Designing a minibinder for a MazG catalytic core domain

The target is a Chloroflexota protein containing a putative MazG NTP pyrophosphohydrolase catalytic core domain: MEFQKMVHRAMDLRKKYDLKETELYGSSSTASQLAEGFASDVSNLIKFMQAEHGQRDIANSTDRIESQLAHCLWSVITISQMRGIDLERAFMESMDRLETHMMEADE

The starting design is a 94-residue minibinder: MNKEELIKAGEESLQRLKFKALMQGENLEELKDNAEDFEDNVGGVVNLALEFDIEGSLEKGEVTEEEAEEARQEVEKLIQKYIDLAKEEVEAAA

Modelled complex:
């Protein structure tokens, strides 16, 4: 229930971005273009983590990590919705599969 | 993809990533302080996506190695142009 509220909020914002992108560029982002945006989110997250450990000088790196994780989640949600993926189910099935693989590796 | 399609895909990637960065709160002061890191991040993702497109296009015979290298060079020119324009905006706001 709470996850679906996050999905609805994410998609409401994606719709606004789609309208603006269409106005500026003639079309909205494809799922592949959103995946490129997700790669950028992850790259930024890595840079902010480096700053927390003193490897870079980035202002407000701790606050930016929080925001950047939220942006990563938004990217994952929007890509999944565009592809018609039930993300909650896919996540739960993937966790079960990974746990099973871990248990089999102990044999 | 042929050479021209590869270049266009790279240009679209660059354009969309620039828009995304601006909308996520990249303000003028943050651009002044982190412009090179910000632009390197976008350029890195564009080049990554381009290499995947090139790999597939070479495998299908849709582009030669020479044409792929020409596409890389053109997309790099676009990335550099974006960096130069962002630096001009920072200087103009100073």
């Amino acid at each position: 229930m709470e996850f679906q509220k996050m999905v609805h909020r994410a998609m409401d914002l994606r719709k606004k971005y789609d309208l603006k992108e269409t106005e500026l560029y003639g079309s909205s982002s494809t799922a592949s273009q959103l995946a490129e945006g997700f790669a950028s989110d992850v790259s930024n997250l890595i840079k902010f983590m480096q700053a927390e450990h003193g490897q870079r000088d980035i202002a407000n790196s701790t606050d930016r990590i929080e925001s950047q994780l939220a942006h990563c989640l938004w990217s994952v949600i929007t890509i999944s919705q565009m592809r018609g993926i039930d993300l909650e189910r896919a996540f739960m099935e993937s966790m079960d599969r990974l746990e099973t693989h871990m248990m089999e590796a102990d044999e | 993809m042929n050479k021209e399609e590869l270049i266009k895909a790279g240009e679209e990637s660059l354009q969309r990533l620039k828009f995304k960065a601006l909308m996520q709160g990249e303000n003028l002061e943050e651009l002044k302080d982190n412009a090179e890191d910000f632009e390197d991040n976008v350029g890195g993702v564009v080049n990554l996506a381009l290499e995947f497109d090139i790999e597939g296009s070479l495998e299908k015979g849709e582009v030669t190695e020479e044409e792929a290298e020409e596409a890389r060079q053109e997309v790099e020119k676009l990335i550099q142009k974006y960096i130069d324009l962002a630096k001009e905006e920072v200087e103009a706001a100073a």

The target's site is mostly helical. It runs from an aromatic patch (Tyr17, Tyr25), past the acidic Glu21, Glu36 and Asp41 and the polar Ser40, Ser43 and Asn44, to a basic patch (Lys47, Arg56, Arg64). All structures and binding effects here are computed, not measured. Each candidate is compared with its parent, the best design so far, and its replacements, always in the binder, carry forward only where stated.

1. How should Arg16Lys/Leu17Phe/Gln24Arg rank against the parent? Arg16 forms a salt bridge with target Glu21, hydrogen-bonds to Ser27 and rests on Tyr25 and Gln33; Leu17 grazes the target, and Gln24 hydrogen-bonds to target His71. The candidate is predicted to rank lower. It has no reliable modelled placement, so contacts cannot explain the loss.

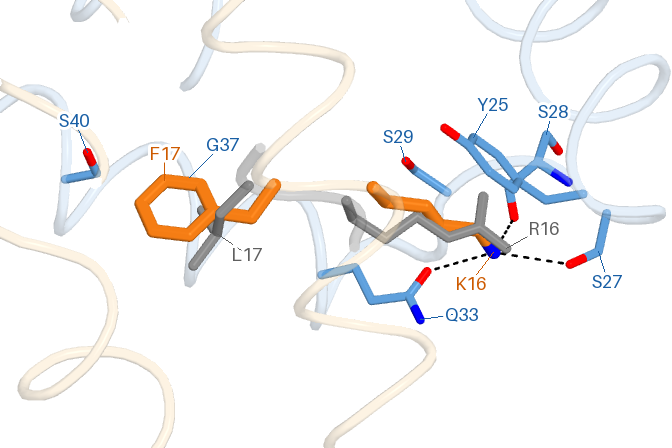
Arg16Lys and Leu17Phe are shown with old side chains in gray, new ones in orange and target residues, including Tyr25, Ser27 and Gln33, in blue. Only one of the repeated predictions is pictured each time, with dashes for its possible hydrogen bonds; the description keeps to bonds found in a majority of the models.

2. Is Leu17Met/Glu30Lys worth prioritizing? Leu17 brushes target Glu36, Gly37 and Ser40, while Glu30 pairs with target Arg64. No, predicted binding falls. Met17 settles against target Glu36 and Gly37, but Lys30 finds no lasting partner. Placing a positive charge near an arginine may outweigh the added packing.

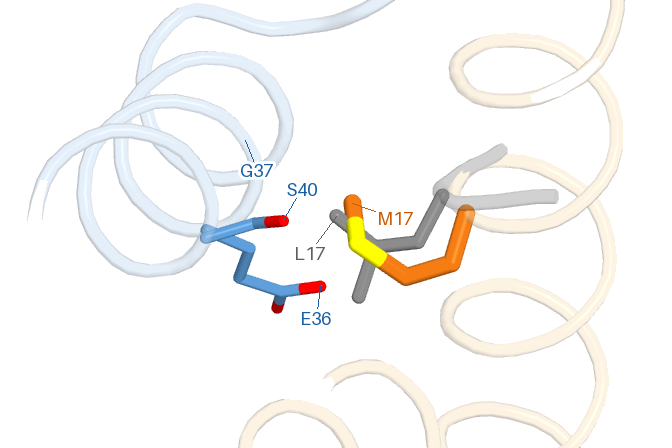
Leu17Met is shown with target Glu36, Gly37 and Ser40.

3. How does Arg16Met/Asn41Ser change affinity? Arg16 engages target Glu21, Tyr25, Ser27 and Gln33, and Asn41 hydrogen-bonds to target Ser40, Ser43 and Asn44. The pair is predicted to lower it. Met16 keeps only target Gln33, and Ser41 hardly reaches the surface. Losing arginine's charge and hydrogen bonds is a plausible cause, though neither replacement is tested alone.

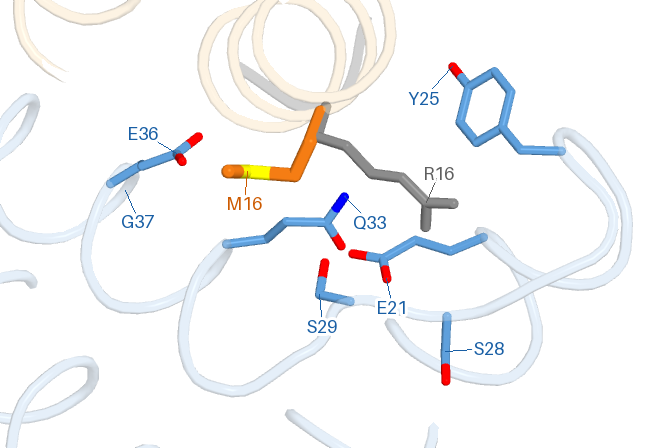
Arg16Met is shown with target Glu21, Tyr25 and Gln33.

4. Does Arg16Gln/Asp37Arg raise, lower or preserve binding? Arg16 pairs with target Glu21; Asp37 pairs with target Arg56 and hydrogen-bonds through its backbone to target Lys47. It lowers predicted binding sharply. No trustworthy bound arrangement emerges, but both replacements plausibly spoil the match of opposite charges.

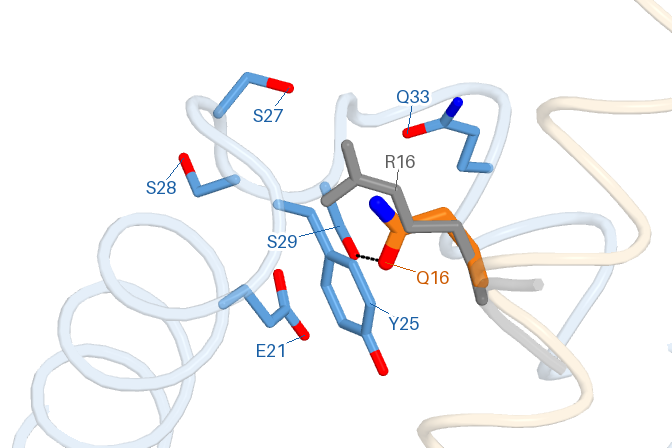
Arg16Gln is shown with target Glu21, Tyr25 and Ser27.

5. Is Gly25Ala, at a loop position without stable target contact, likely to gain or lose affinity? It is predicted to gain, and the candidate becomes the parent. Ala25 also lacks a partner, but binder Asp37 gains target Asn44 and Arg64, and binder Asp40 pairs with target Lys47. Binder Arg16 and Gln24 release target Gln33 and His71, respectively. Alanine may restrict the loop and so seat the second helix better.

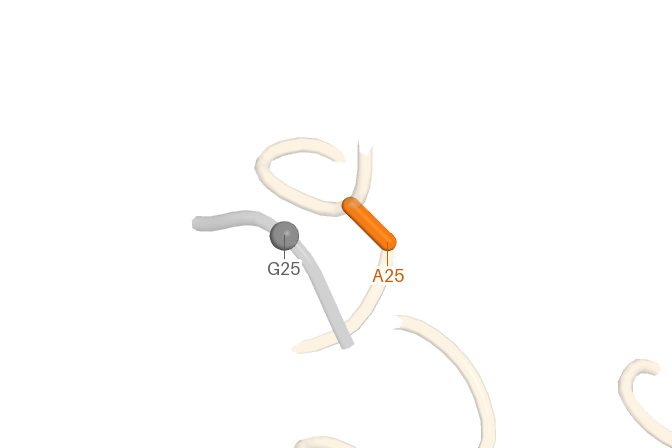
Gly25Ala is shown with no target residue near enough to draw.

6. What does Asp40Pro/Asn41Asp do to the interaction? Asp40 pairs with target Lys47, while Asn41 hydrogen-bonds to target Ser40 and Asn44. The modelled interaction loosens greatly. Asp41 bonds to target Ser43 and takes over Lys47, while Pro40 holds nothing, and packing on the aromatic patch thins. Proline, lacking a backbone hydrogen-bond donor, may distort the second helix.

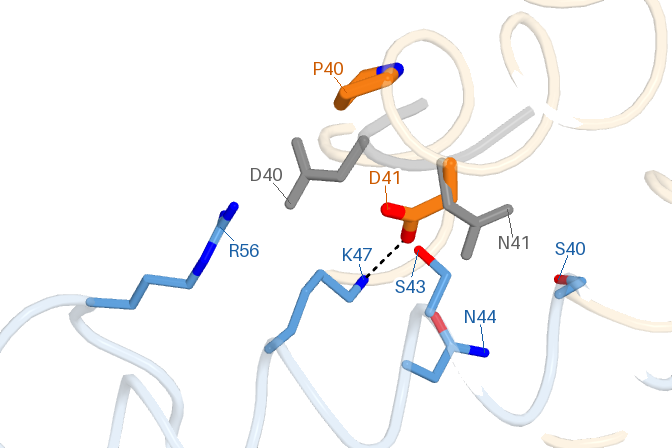
Asp40Pro and Asn41Asp are shown with target Ser43, Asn44 and Lys47.

7. Where should Glu12Asp/Asp37Phe rank against the parent? Glu12 skims target Gln33; Asp37 lies against target Asn44 and forms salt bridges with Lys47 and Arg64. Its predicted rank is far lower. Asp12 stays marginal, and Phe37 lies on target Asn44, Lys47, Phe48 and Ile58. Aromatic packing seems a poor substitute for charge pairing here.

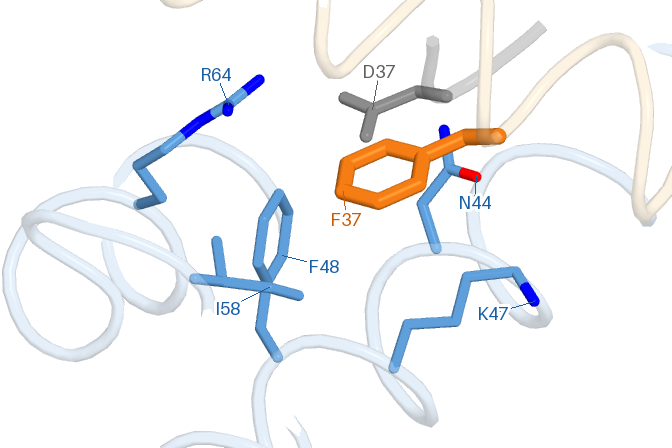
Asp37Phe is shown with target Lys47, Phe48, Ile58 and Arg64.

8. Does Ser13Arg, which replaces a serine hydrogen-bonded to target Glu36, deserve priority? No, computed binding falls. Arg13 forms a salt bridge with that glutamate, and contacts are added elsewhere, so the contacts do not explain the result. The position may simply suit a small side chain.

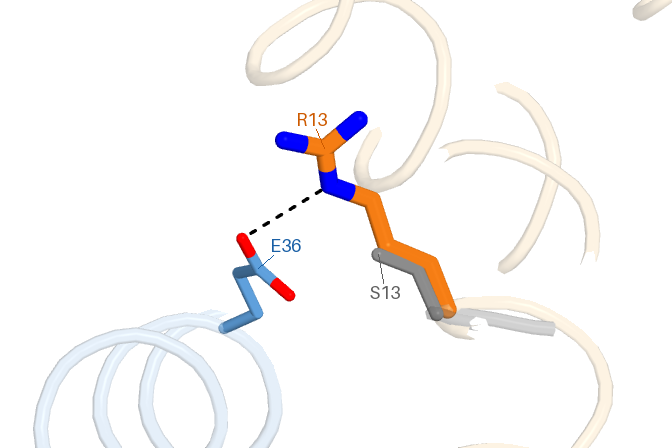
Ser13Arg is shown with target Glu36.

9. How does Asp37His/Asn41His affect affinity? Asp37 pairs with target Lys47 and Arg64, and Asn41 bonds to target Ser40 and Asn44. It is expected to lower it greatly. His37 contacts target Ser43, Asn44 and the Ser40 backbone, His41 has no stable partner, and binder Asp40 loses its salt bridge. Weaker attraction to the basic patch probably contributes.

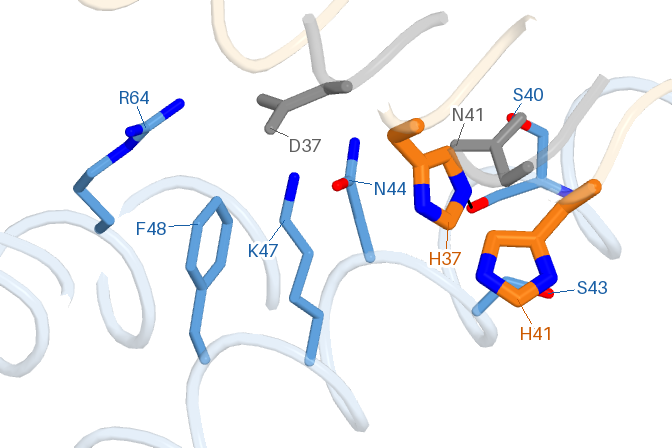
Asp37His and Asn41His are shown with target Ser40, Ser43, Asn44 and Lys47.

10. Does Asp33Tyr/Asp40Thr raise, lower or preserve binding? Asp33 leans on target Arg64, and Asp40 pairs with target Lys47. It lowers predicted binding. Tyr33 hydrogen-bonds to the backbone of target Ala59, while Thr40 makes no lasting contact. Removing two negative charges opposite the basic patch is the likely cost.

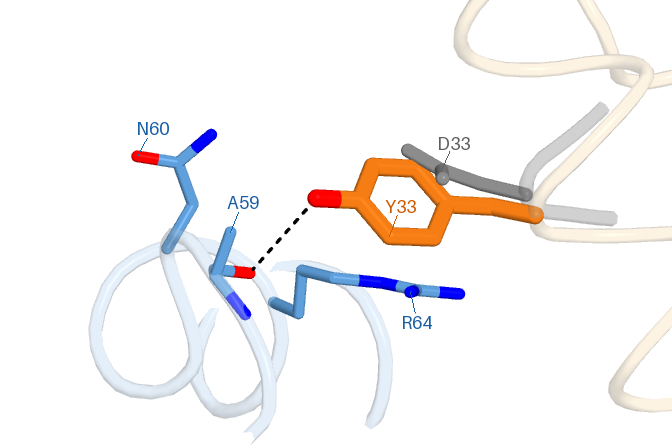
Asp33Tyr is shown with target Ala59, Asn60 and Arg64.

11. Is Asn41Asp/Val45Leu likely to gain or lose affinity? Asn41 bonds to target Ser40 and Asn44, and Val45 sits on target Glu36, Ala39 and Ser40. A large loss is predicted. Leu45 loses target Glu36, Asp41 bonds to target Ser43 and Lys47, and binder Asp37 releases target Asn44 and Arg64. The new acid may compete with Asp37, or leucine may be too bulky.

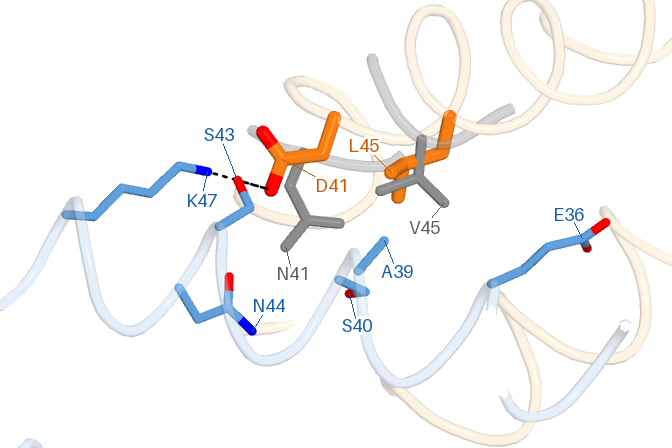
Asn41Asp and Val45Leu are shown with target Ala39, Ser40, Ser43 and Lys47.

12. What does Asn34Gly/Asp84Asn do to the interaction? Neither old residue, in the second and third helices respectively, steadily touches the target. The predicted interaction tightens, and both replacements carry forward. The new residues also lack partners, but binder Arg16 regains target Gln33, binder Gln24 regains target His71, and binder Asp40 adds a salt bridge to target Arg56. The benefit appears indirect and cannot be assigned to either replacement.

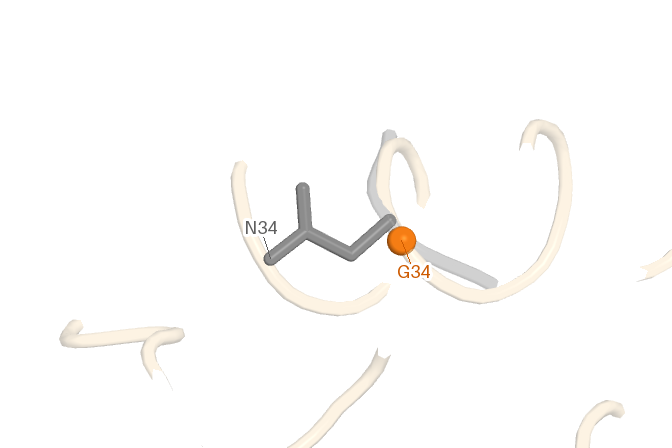
Asn34Gly is shown with no target residue within drawing distance.

13. How should Ser13Asn/Phe19Met/Asp40Phe rank against the parent? Ser13 bonds to target Glu36; Phe19 nestles among target Tyr17, Lys20, Glu21, Leu24 and Tyr25; Asp40 pairs with target Lys47 and Arg56. It is computed to rank far lower. The complex is too uncertain to read, though losing both an aromatic ring and a paired acid could be responsible.

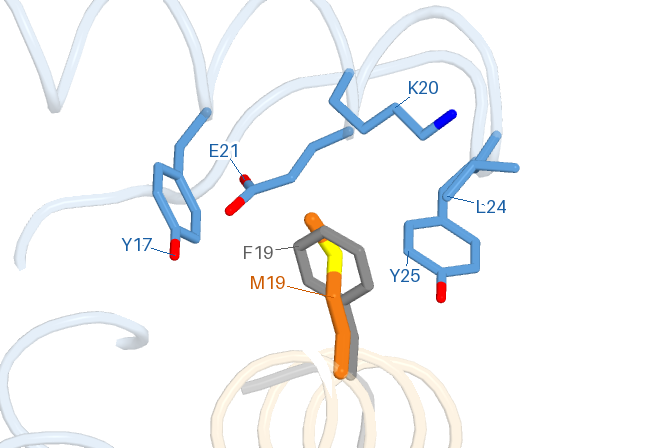
Phe19Met is shown with target Tyr17, Leu24 and Tyr25.

14. Should Lys8Gln/Gly10Lys/Glu26Ser be prioritized? None of the old residues, two in the first helix and one in the loop, has a steady target partner. Yes, predicted binding rises, and all three carry forward. Lys10 forms a salt bridge with target Glu36, while Gln8 and Ser26 stay unengaged and binder Arg16 leaves target Gln33. The new charge pair may help, as may removing a helical glycine, but no replacement is isolated.

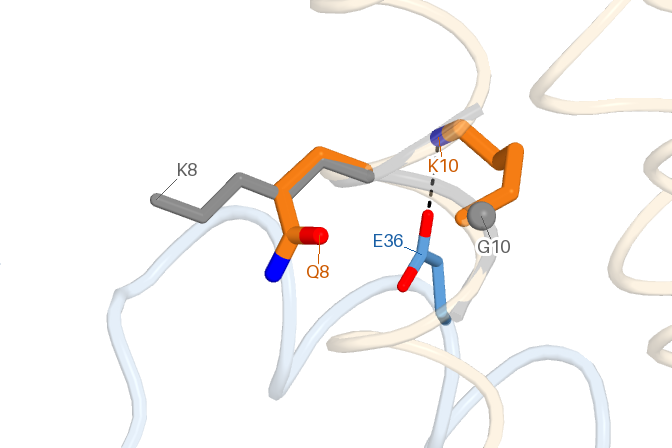
Gly10Lys and Lys8Gln are shown with target Glu36.

15. How does Asn41Thr change affinity? Asn41 hydrogen-bonds to target Ser40 and Asn44 and touches Ser43. Predicted affinity is about unchanged, and the parent stays. Thr41 only rests against target Ser43, suggesting that asparagine's hydrogen bonds are dispensable.

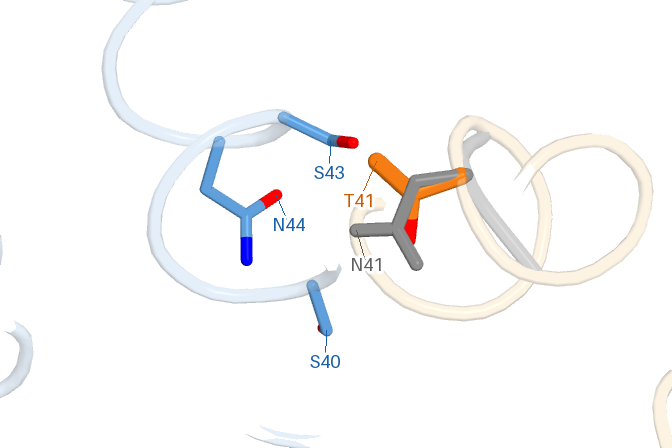
Asn41Thr is shown with target Ser40, Ser43 and Asn44.

16. Does Arg16Leu/Phe19Ile/Glu36Asp raise, lower or preserve binding? Arg16 holds target Glu21, Tyr25 and Ser27, Phe19 covers the aromatic patch, and the binder's Glu36 grazes target Lys47. It lowers modelled binding steeply. Leu16 touches target Glu21, Ser29 and Gln33 without polar bonds, Ile19 misses target Tyr17 and Lys20, and Asp36 remains peripheral. The shorter aliphatic chains probably supply neither arginine's bonding nor phenylalanine's reach.

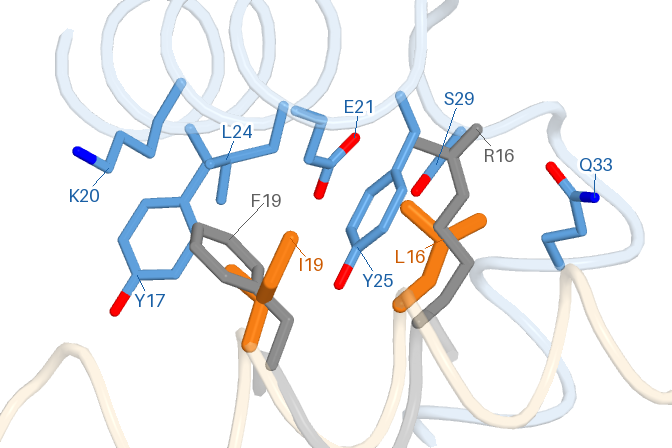
Arg16Leu and Phe19Ile are shown with target Tyr17, Glu21, Tyr25 and Gln33.

17. Is Asp33Ser/Asp37Thr likely to gain or lose affinity? Asp33 lies against target Arg64, and Asp37 pairs with target Lys47 and Arg64. It is expected to lose a great deal. Ser33 hydrogen-bonds to target Arg64, Thr37 scarcely reaches the surface, and binder Asp40 loses target Arg56. Neutral hydroxyls apparently cannot stand in for the carboxylates.

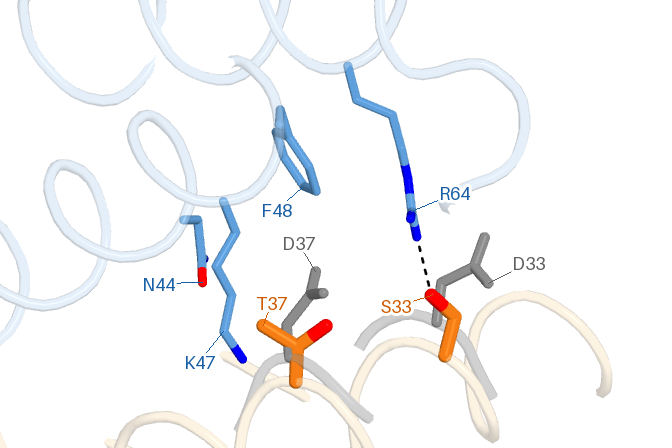
Asp33Ser and Asp37Thr are shown with target Asn44, Lys47 and Arg64.

The best design carries Lys8Gln/Gly10Lys/Gly25Ala/Glu26Ser/Asn34Gly/Asp84Asn, has a confidently modelled interface and is predicted to bind far better than the start: MNKEELIQAKEESLQRLKFKALMQASNLEELKDGAEDFEDNVGGVVNLALEFDIEGSLEKGEVTEEEAEEARQEVEKLIQKYINLAKEEVEAAA

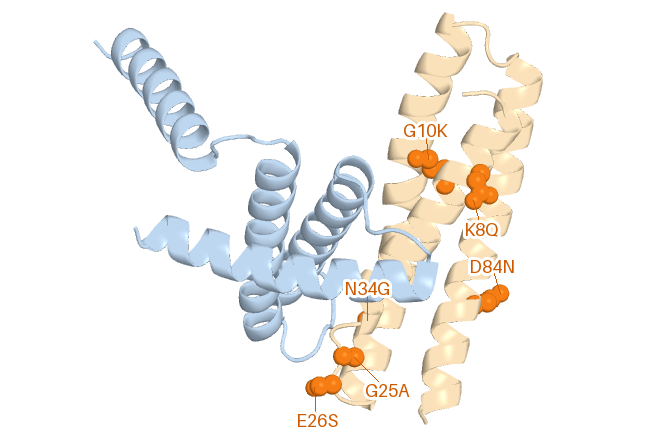
The final complex is shown with the target in pale blue, the binder in pale orange and side chains that differ from the start as orange spheres.

On the binder's first helix, the predictions favor arginine at 16 for target Glu21 and Ser27, phenylalanine at 19 for the aromatic patch, and a small serine at 13 with lysine at 10 for target Glu36. Binder Lys20 pairs with target Asp41 but is never varied. On the second helix, they favor aspartates at 33, 37 and 40 facing the basic patch, a neutral asparagine or threonine at 41, and a compact valine at 45. Away from the interface, alanine is preferred to glycine at binder position 25.

The predictions disfavor removing those aspartates or Arg16, adding an acid at 41, and placing arginine at 13 or proline at 40. Most of these preferences rest on combined replacements, but together they suggest that added packing does not make up for lost charge pairs on this target.